# Shaping a minibinder to the surface of HmoA

The surface that this binder covered on HmoA, a heme-degrading monooxygenase from Actinomycetes, ran from a helical stretch through a short loop and onto a strand. Glutamates, arginines and histidines lined the helical part, the loop added another arginine, and the strand offered a serine and a methionine.

Target sequence: MTRPNAFRVTLRMQVHPGRGADFERAWYDGASVITGRPANLGQWLSASAEEPDIYYIVSDWTDEDSFRTYEQSEEHLEHRSKLHPYRLSGSMTTMHVRYAMTGAASLTAAGS

Starting minibinder, 78 residues: MSKYSPEAQEIMRELMRILNSGLPMDRSIVFYYLRMLKKLGVDVEGLRQALAASASDREKERAFLERAKRVIARLEGA

Predicted complex (target, then binder):
């Protein structure tokens, strides 16, 4: 669950044409590596709505230091090694969440 | 003739491409490539430490990029 002062990591990744399904499977199969970390608040894999073969991976962390420790860990590097064959290019942007709000659709589902 | 394996040379070329891309650096892939170079016998611990120290520090990140380009270029010519 995203919260104020969460540390958010966004990867934009271009995947080789025709390899998207395999990339998604590889990412999903390794998902517990990230979500199993005590400081991980969640993660998402999204296909770009505008650009073919572009994916966005967003992960939220309780604090930057916890992410930076994970970033350098052998577990992370092993996870990236399984994604690397599908990667054509990529970039990373990091940010601190300043405000977090729950939208009406989420409140209605949670309140049911 | 390079003293490094063909695999190490390929990784050096890929690193140089990333370092020159002008995109917000994907630090994870750079850490991954430095780890691979280390496993292949290339001395890159100084670069790994500089990369680690550059987290959320634009001046240190710029310095890392400049240093890494010089170091990798030198290694490619070795």
């Amino acid at each position: 669950m995203t919260r104020p002062n969460a540390f958010r990591v966004t990867l934009r990744m271009q995947v080789h044409p025709g390899r998207g399904a395999d990339f998604e499977r590889a990412w999903y199969d390794g998902a517990s590596v990230i979500t199993g970390r005590p400081a991980n608040l969640g993660q998402w894999l999204s296909a770009s709505a505008e650009e073919p073969d572009i994916y966005y991976i967003v992960s939220d962390w309780t604090d930057e230091d916890s992410f930076r420790t994970y970033e350098q860990s052998e577990e992370h590097l092993e996870h990236r090694s399984k994604l690397h064959p599908y990667r054509l290019s990529g970039s990373m942007t990091t940010m601190h969440v300043r405000y977090a709000m729950t939208g009406a659709a989420s409140l209605t589902a949670a309140g049911s | 003739m390079s003293k490094y394996s063909p695999e190490a040379q390929e990784i050096m070329r890929e690193l140089m491409r990333i370092l020159n891309s002008g995109l917000p650096m994907d630090r994870s892939i750079v850490f991954y490539y430095l780890r691979m170079l280390k496993k292949l016998g290339v001395d890159v611990e100084g670069l790994r430490q500089a990369l680690a120290a550059s987290a959320s520090d634009r001046e240190k990140e710029r310095a890392f990029l400049e240093r890494a380009k010089r170091v990798i270029a030198r290694l490619e010519g070795a």

The structures and all changes in binding came from computation, not from experiment. Each design was made by mutating the best sequence so far, called the template, and was then compared with it.

## The binder's loops and the start of helix 2

The first design carried P24A and was, by the model, about as likely to bind as the template. In its loop, the binder's P24 had rested against target S91 and formed a backbone-to-backbone hydrogen bond with target M92. Alanine gave up the packing but kept the bond, which suggested that the main chain mattered more here than the proline ring. The template was unchanged.

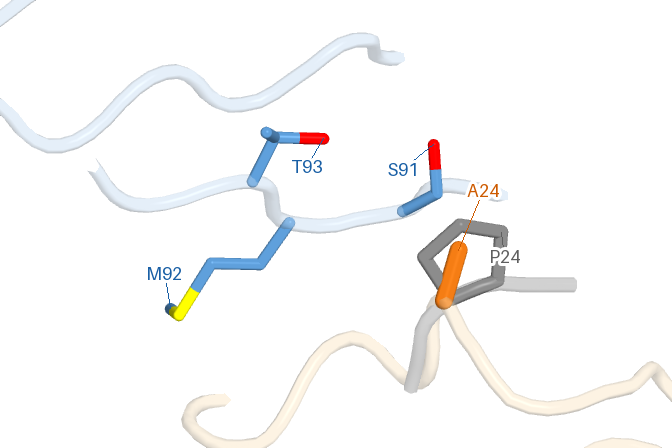
P24A beside target S91, M92 and T93, with the old side chain in gray, the new one in orange and the target's residues in blue. Throughout, dashed lines are the polar contacts of just the one model drawn; the text goes by what most predictions agree on, which may be fewer bonds.

A55W, in another binder loop, made predicted binding less likely. The small alanine had sat against target R68, whereas with tryptophan the binder could not be placed reliably on the target. The large ring may have lacked room, although there were no dependable contacts to confirm this.

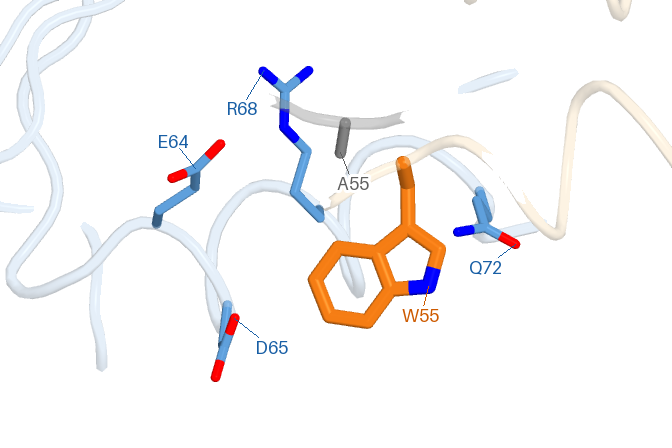
A55W with target E64, D65, R68 and Q72.

With D26P, the model found the binder far less likely to bind. This loop aspartate had formed salt bridges with target R80 and R87 and lain against S91. The mutant yielded no trustworthy bound arrangement. Proline removes the negative charge and also restricts the backbone, and either effect could have contributed.

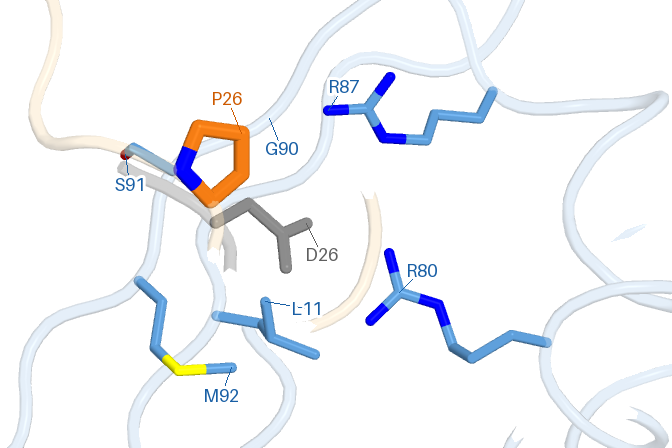
D26P, overlaid on the template's pose, near target R80, R87, S91 and M92.

S56N lowered the computed likelihood of binding. The binder's loop serine had hydrogen-bonded to target E64 and R68, but asparagine merely leaned on E64. Farther away, the salt bridge between binder D26 and target R87 also disappeared, so the cost may not have been purely local.

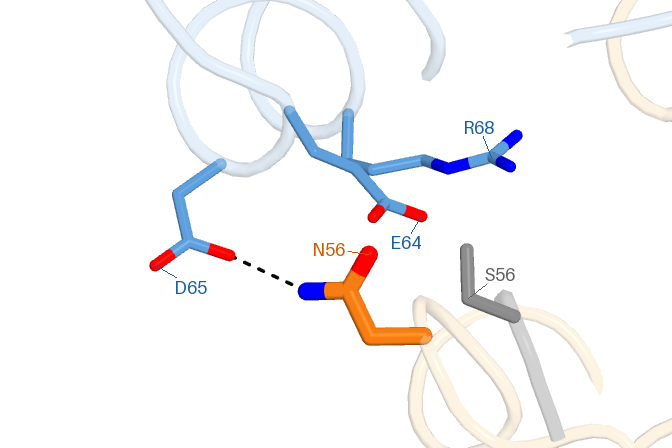
S56N next to target E64, D65 and R68.

A design with the longer amide, S56Q, was also less likely to bind, by the model. Glutamine touched target E64 and found a hydrogen bond to D65, but the serine's original bonds were gone, as was the bridge from binder D26 to target R87. A short hydroxyl apparently fitted this spot better than either amide, and S56 stayed.

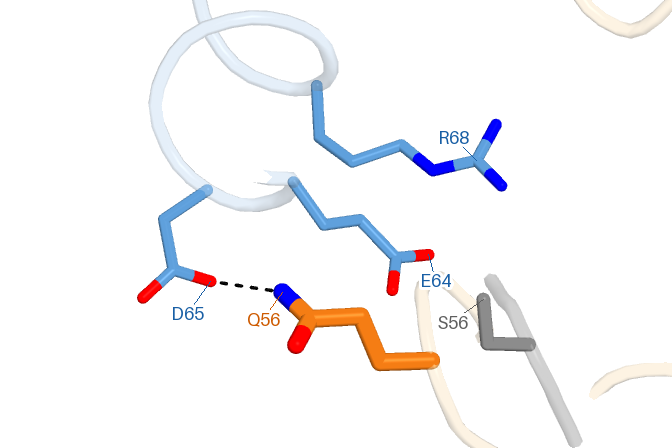
S56Q next to target E64, D65 and R68.

D26E and F31D came together, and the pair was predicted to be far less likely to bind. In the template, binder D26 had paired with target R80 and R87, while F31 on helix 2 had covered target E71 and Q72. The model could not settle on a placement for the mutant. Glutamate kept the charge at 26 but changed its reach, and aspartate at 31 replaced a broad ring with an acid that E71 might repel. Their effects could not be separated.

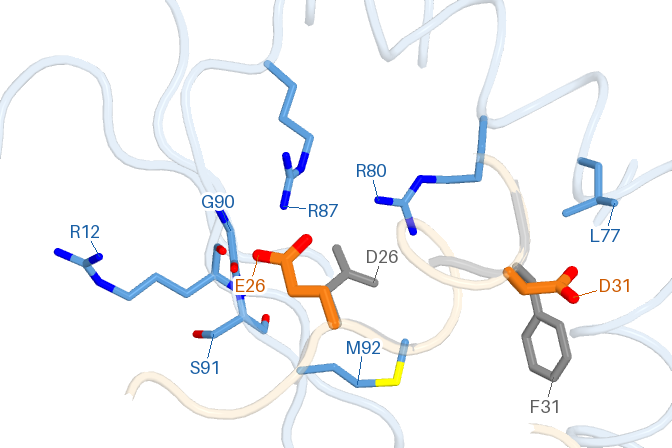
D26E and F31D, overlaid on the template's pose, with target residues including L77, R80, R87 and S91.

## Along the binder's helices

I29D, on helix 2, made the binder far more likely to bind, by the model. Isoleucine had offered target R87 only a nonpolar surface. Aspartate formed salt bridges with target R80 and R87 and a hydrogen bond with H84. The gain plausibly came from answering this basic patch with another carboxylate, alongside that of binder D26. This design became the template.

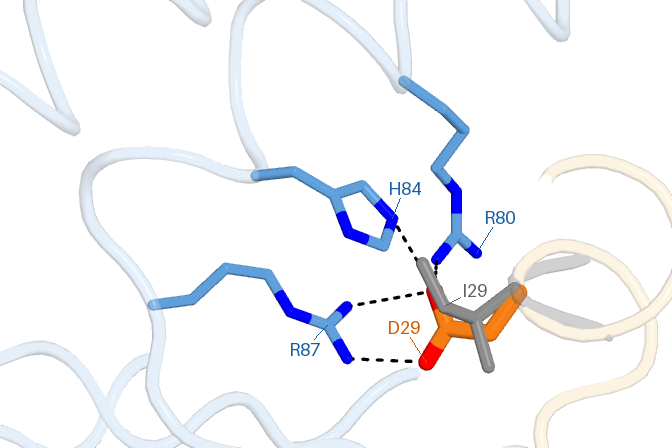
I29D facing target R80, H84 and R87.

The next design combined P24L in the loop with R48Y on helix 3, and its predicted chance of binding fell. Leucine, like alanine before it, kept the backbone bond to target M92 and lost the contact with S91. Binder R48 had hydrogen-bonded to target Q72, whereas tyrosine only grazed L77. Binder S28 also lost its hydrogen bond to target H76, and binder R35 its salt bridge to target E78. Neither mutation could be blamed alone, and neither was kept.

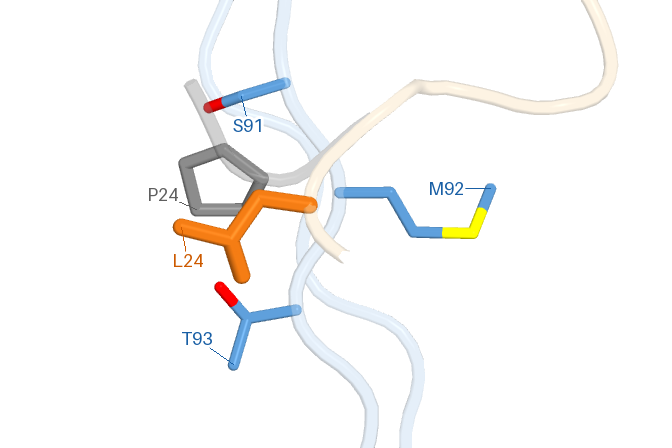
P24L beside target S91, M92 and T93.

I18L on helix 1 and M36Q on helix 2 together gave a design that the model judged more likely to bind. Neither position made lasting contact with the target before or after, and the hydrogen bonds from binder D29 and Y33 to target H84 were actually lost. The contacts therefore did not explain the gain. Both mutations joined I29D in the template, with their separate contributions unknown.

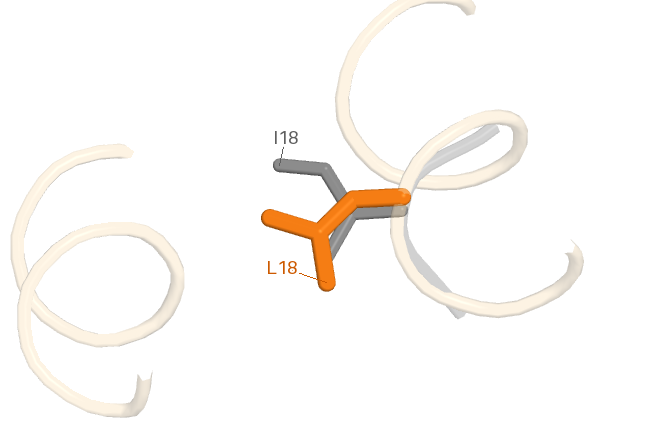
I18L, with no target residue near enough to be drawn.

Binding became less likely in the model with R48D. The arginine on helix 3 had reached target Q72 with a hydrogen bond, and the much shorter aspartate engaged nothing on the target consistently. Both replacements tried at 48 had given up that bond, which hinted that the long donor side chain was useful. R48 remained.

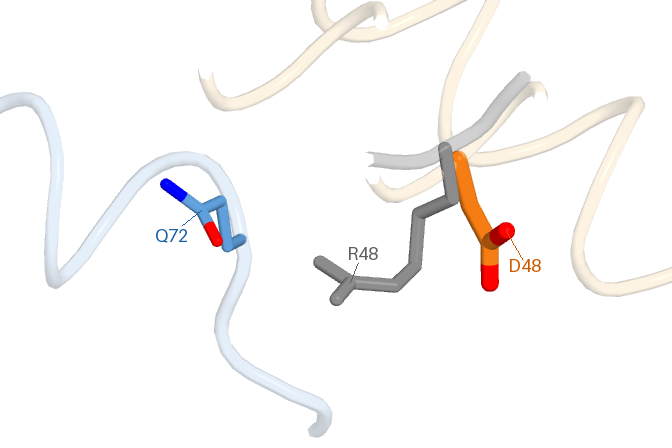
R48D and target Q72.

Q36E with K38G left the predicted likelihood of binding about where it was. Both positions lay on helix 2, and neither held on to the target in either design. The pair made the binder more negative, so the result suggested that extra negative charge did little without a partner across the interface. It was not carried forward.

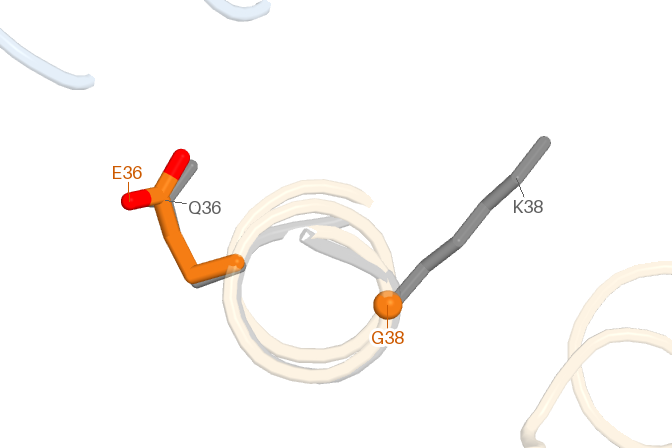
Q36E and K38G, with no target residue close enough to appear.

## Facing the target's strand and arginines

By the model, M25F was about as likely to bind as the template. The binder's loop methionine had only brushed target M92. With phenylalanine, the backbone hydrogen bond to M92 passed from binder P24 to position 25. Binder D26 traded its packing on target M92 for G90, while binder R27 came against M92. The loop seemed to have rearranged without net benefit, and M25 was retained.

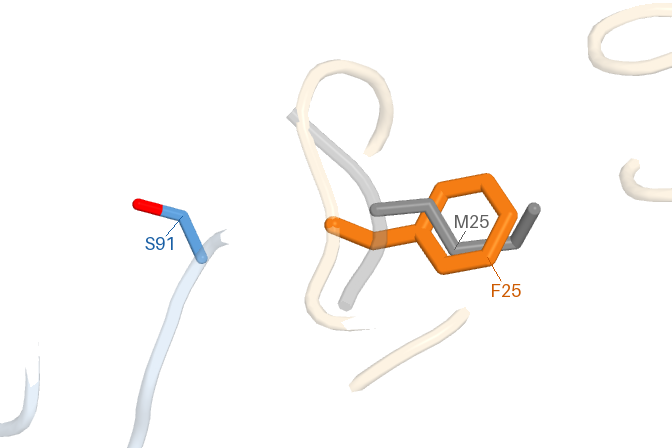
M25F near target S91.

M25K, at the same position, made modelled binding far less likely. Lysine also took over the backbone bond to target M92, and it settled against S91. Binder P24 lost its contacts with both, and binder Y33 came away from target H84. Because M25F had tolerated the transfer of that bond, the transfer alone was a poor explanation. The lost packing, or a new positive charge in the loop that approached the target's arginines, may have mattered more.

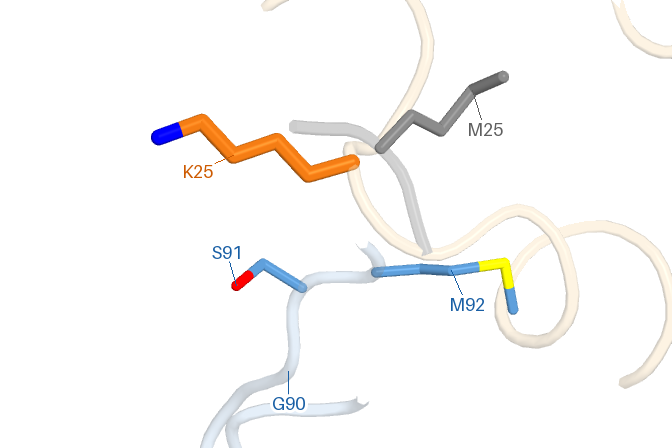
M25K alongside target G90, S91 and M92.

The D29L design was far less likely to bind, according to the model. Leucine on helix 2 lay against target R87, much as the original isoleucine had, but could not replace the aspartate's salt bridges to R80 and R87. Binder D26 lost its bridge to R87 as well. This mirrored I29D and supported the view that the site favored an acid over a hydrocarbon.

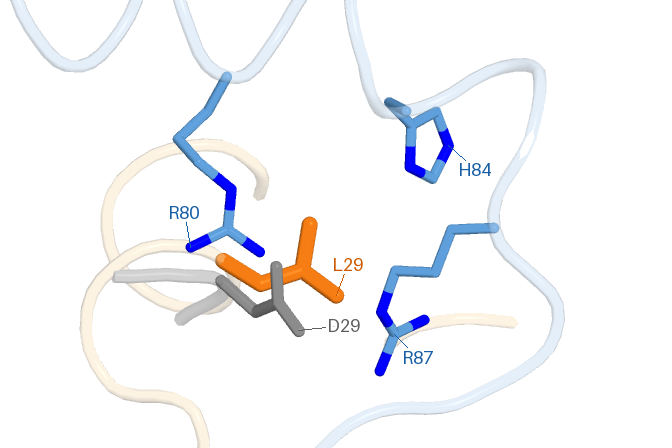
D29L facing target R80, H84 and R87.

D26L sharply reduced the predicted likelihood of binding. Leucine spread along target G90, S91 and M92, but the salt bridges to R80 and R87 were gone. Binder P24 let go of the strand and binder S28 stopped packing against target R80, although binder D29 and Y32 gained packing on the target's helix. The added surface contact apparently could not make up for the lost charge pairing and the disturbed loop.

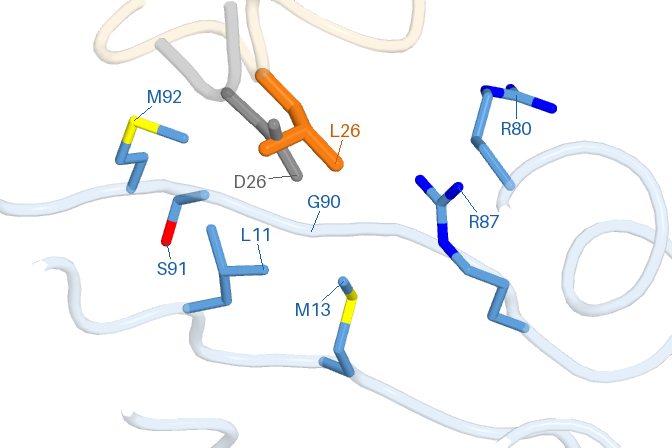
D26L among target L11, M13, R80, R87, G90, S91 and M92.

## Helix 2 against the target's helical face

Y32S left the binder less likely to bind, by the model. The tyrosine ring had lain across target S81 and H84. Serine instead touched target L77 and hydrogen-bonded to its backbone. Binder D29, Y33 and R35 picked up contacts, while binder D26 lost its salt bridge to target R87. A small polar group seemed an inadequate substitute for the broad ring, and Y32 stayed.

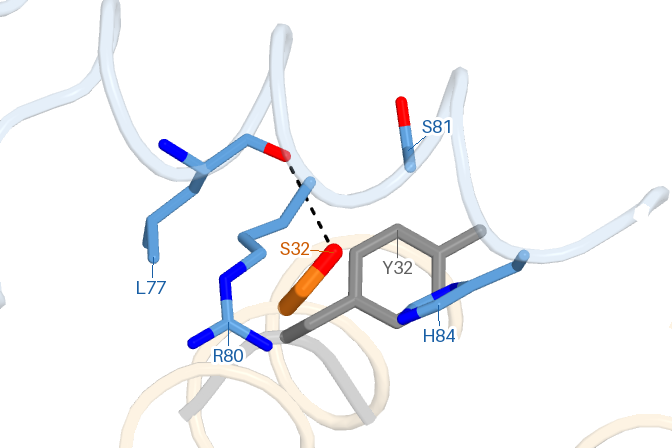
Y32S with target L77, R80, S81 and H84.

With D29E, the model rated binding more likely. Glutamate kept the salt bridges to target R80 and R87, regained the hydrogen bond to H84 and packed against R87. Elsewhere, binder Y32 gained contact with target R80 and binder D26 lost contact with target M92. The extra methylene probably let one side chain combine charge pairing with packing. E29 entered the template.

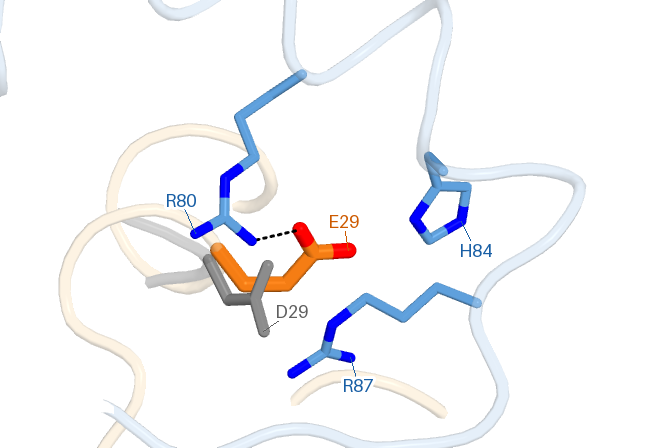
D29E facing target R80, H84 and R87.

P24F and Y32W together made no appreciable difference to the computed chance of binding. In the loop, phenylalanine kept the backbone bond to target M92 but not the contact with S91. Tryptophan preserved the tyrosine's packing on target R80, S81 and H84, extended it to L77 and hydrogen-bonded to S81. Meanwhile, binder E14 and S28 lost their hydrogen bonds to target H84 and H76, respectively. Gains and losses may have cancelled, and the template stood.

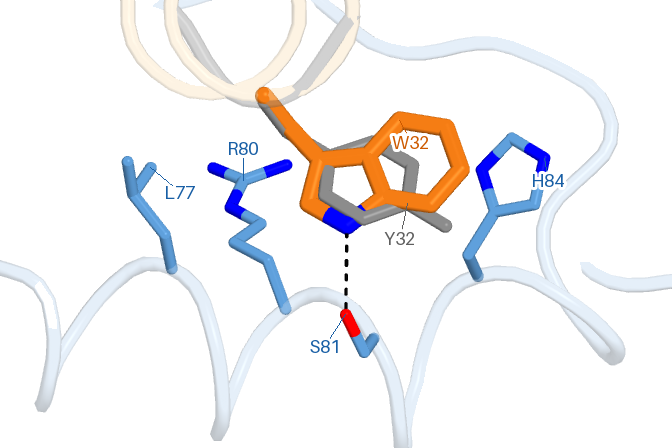
Y32W with target L77, R80, S81 and H84.

R27L produced a design that was less likely to bind, by the model. The binder's arginine had sat close to the like charge of target R68, but it had also formed a salt bridge with E71 and rested on M92. Leucine removed repulsion and salt bridge alike and scarcely reached M92. Binder S28 switched its hydrogen bond from target H76 to E71, and binder P24 lost its hold on the strand. The arginine's favorable contacts appeared to outweigh its awkward neighbor.

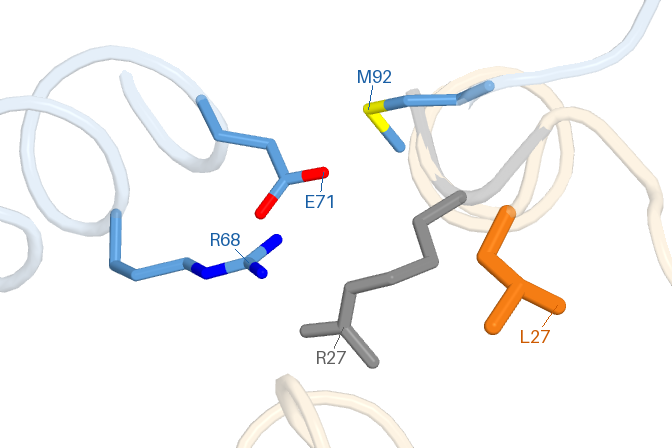
R27L near target R68, E71 and M92.

## What the predictions favored on HmoA

The best design was the template produced by D29E, which differed from the start by I18L, I29E and M36Q. By the model, it was far more likely to bind than the starting minibinder, and its interface was predicted with confidence.

Final sequence: MSKYSPEAQEIMRELMRLLNSGLPMDRSEVFYYLRQLKKLGVDVEGLRQALAASASDREKERAFLERAKRVIARLEGA

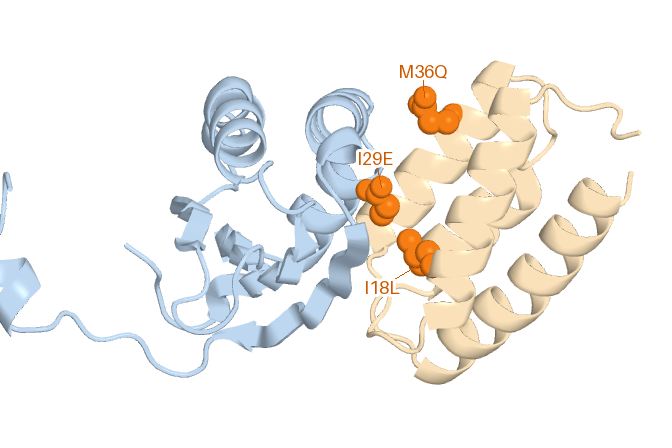
The whole final complex, with the target in pale blue, the binder in pale orange and the side chains that differ from the start as orange spheres.

Above all, the predictions favored acidic side chains facing target R80 and R87: aspartate at binder position 26 and an acid at 29, where glutamate did better than aspartate. Around them, they favored arginine at 27 to pair with target E71, a large aromatic at 32 to cover target S81 and H84, arginine at 48 to reach target Q72, and a small serine at 56 beside target E64. Position 24 appeared to contribute mainly through its backbone bond to the target's strand. Binder F31 was never changed alone, and L18 and Q36 were favored as a pair for reasons the contacts did not reveal.

The changes to avoid, by the same predictions, were nonpolar residues at binder positions 26 and 29, lysine at 25, tryptophan at 55 and the longer amides at 56. On this surface, modelled binding fared best when packing was added with the salt bridges left intact.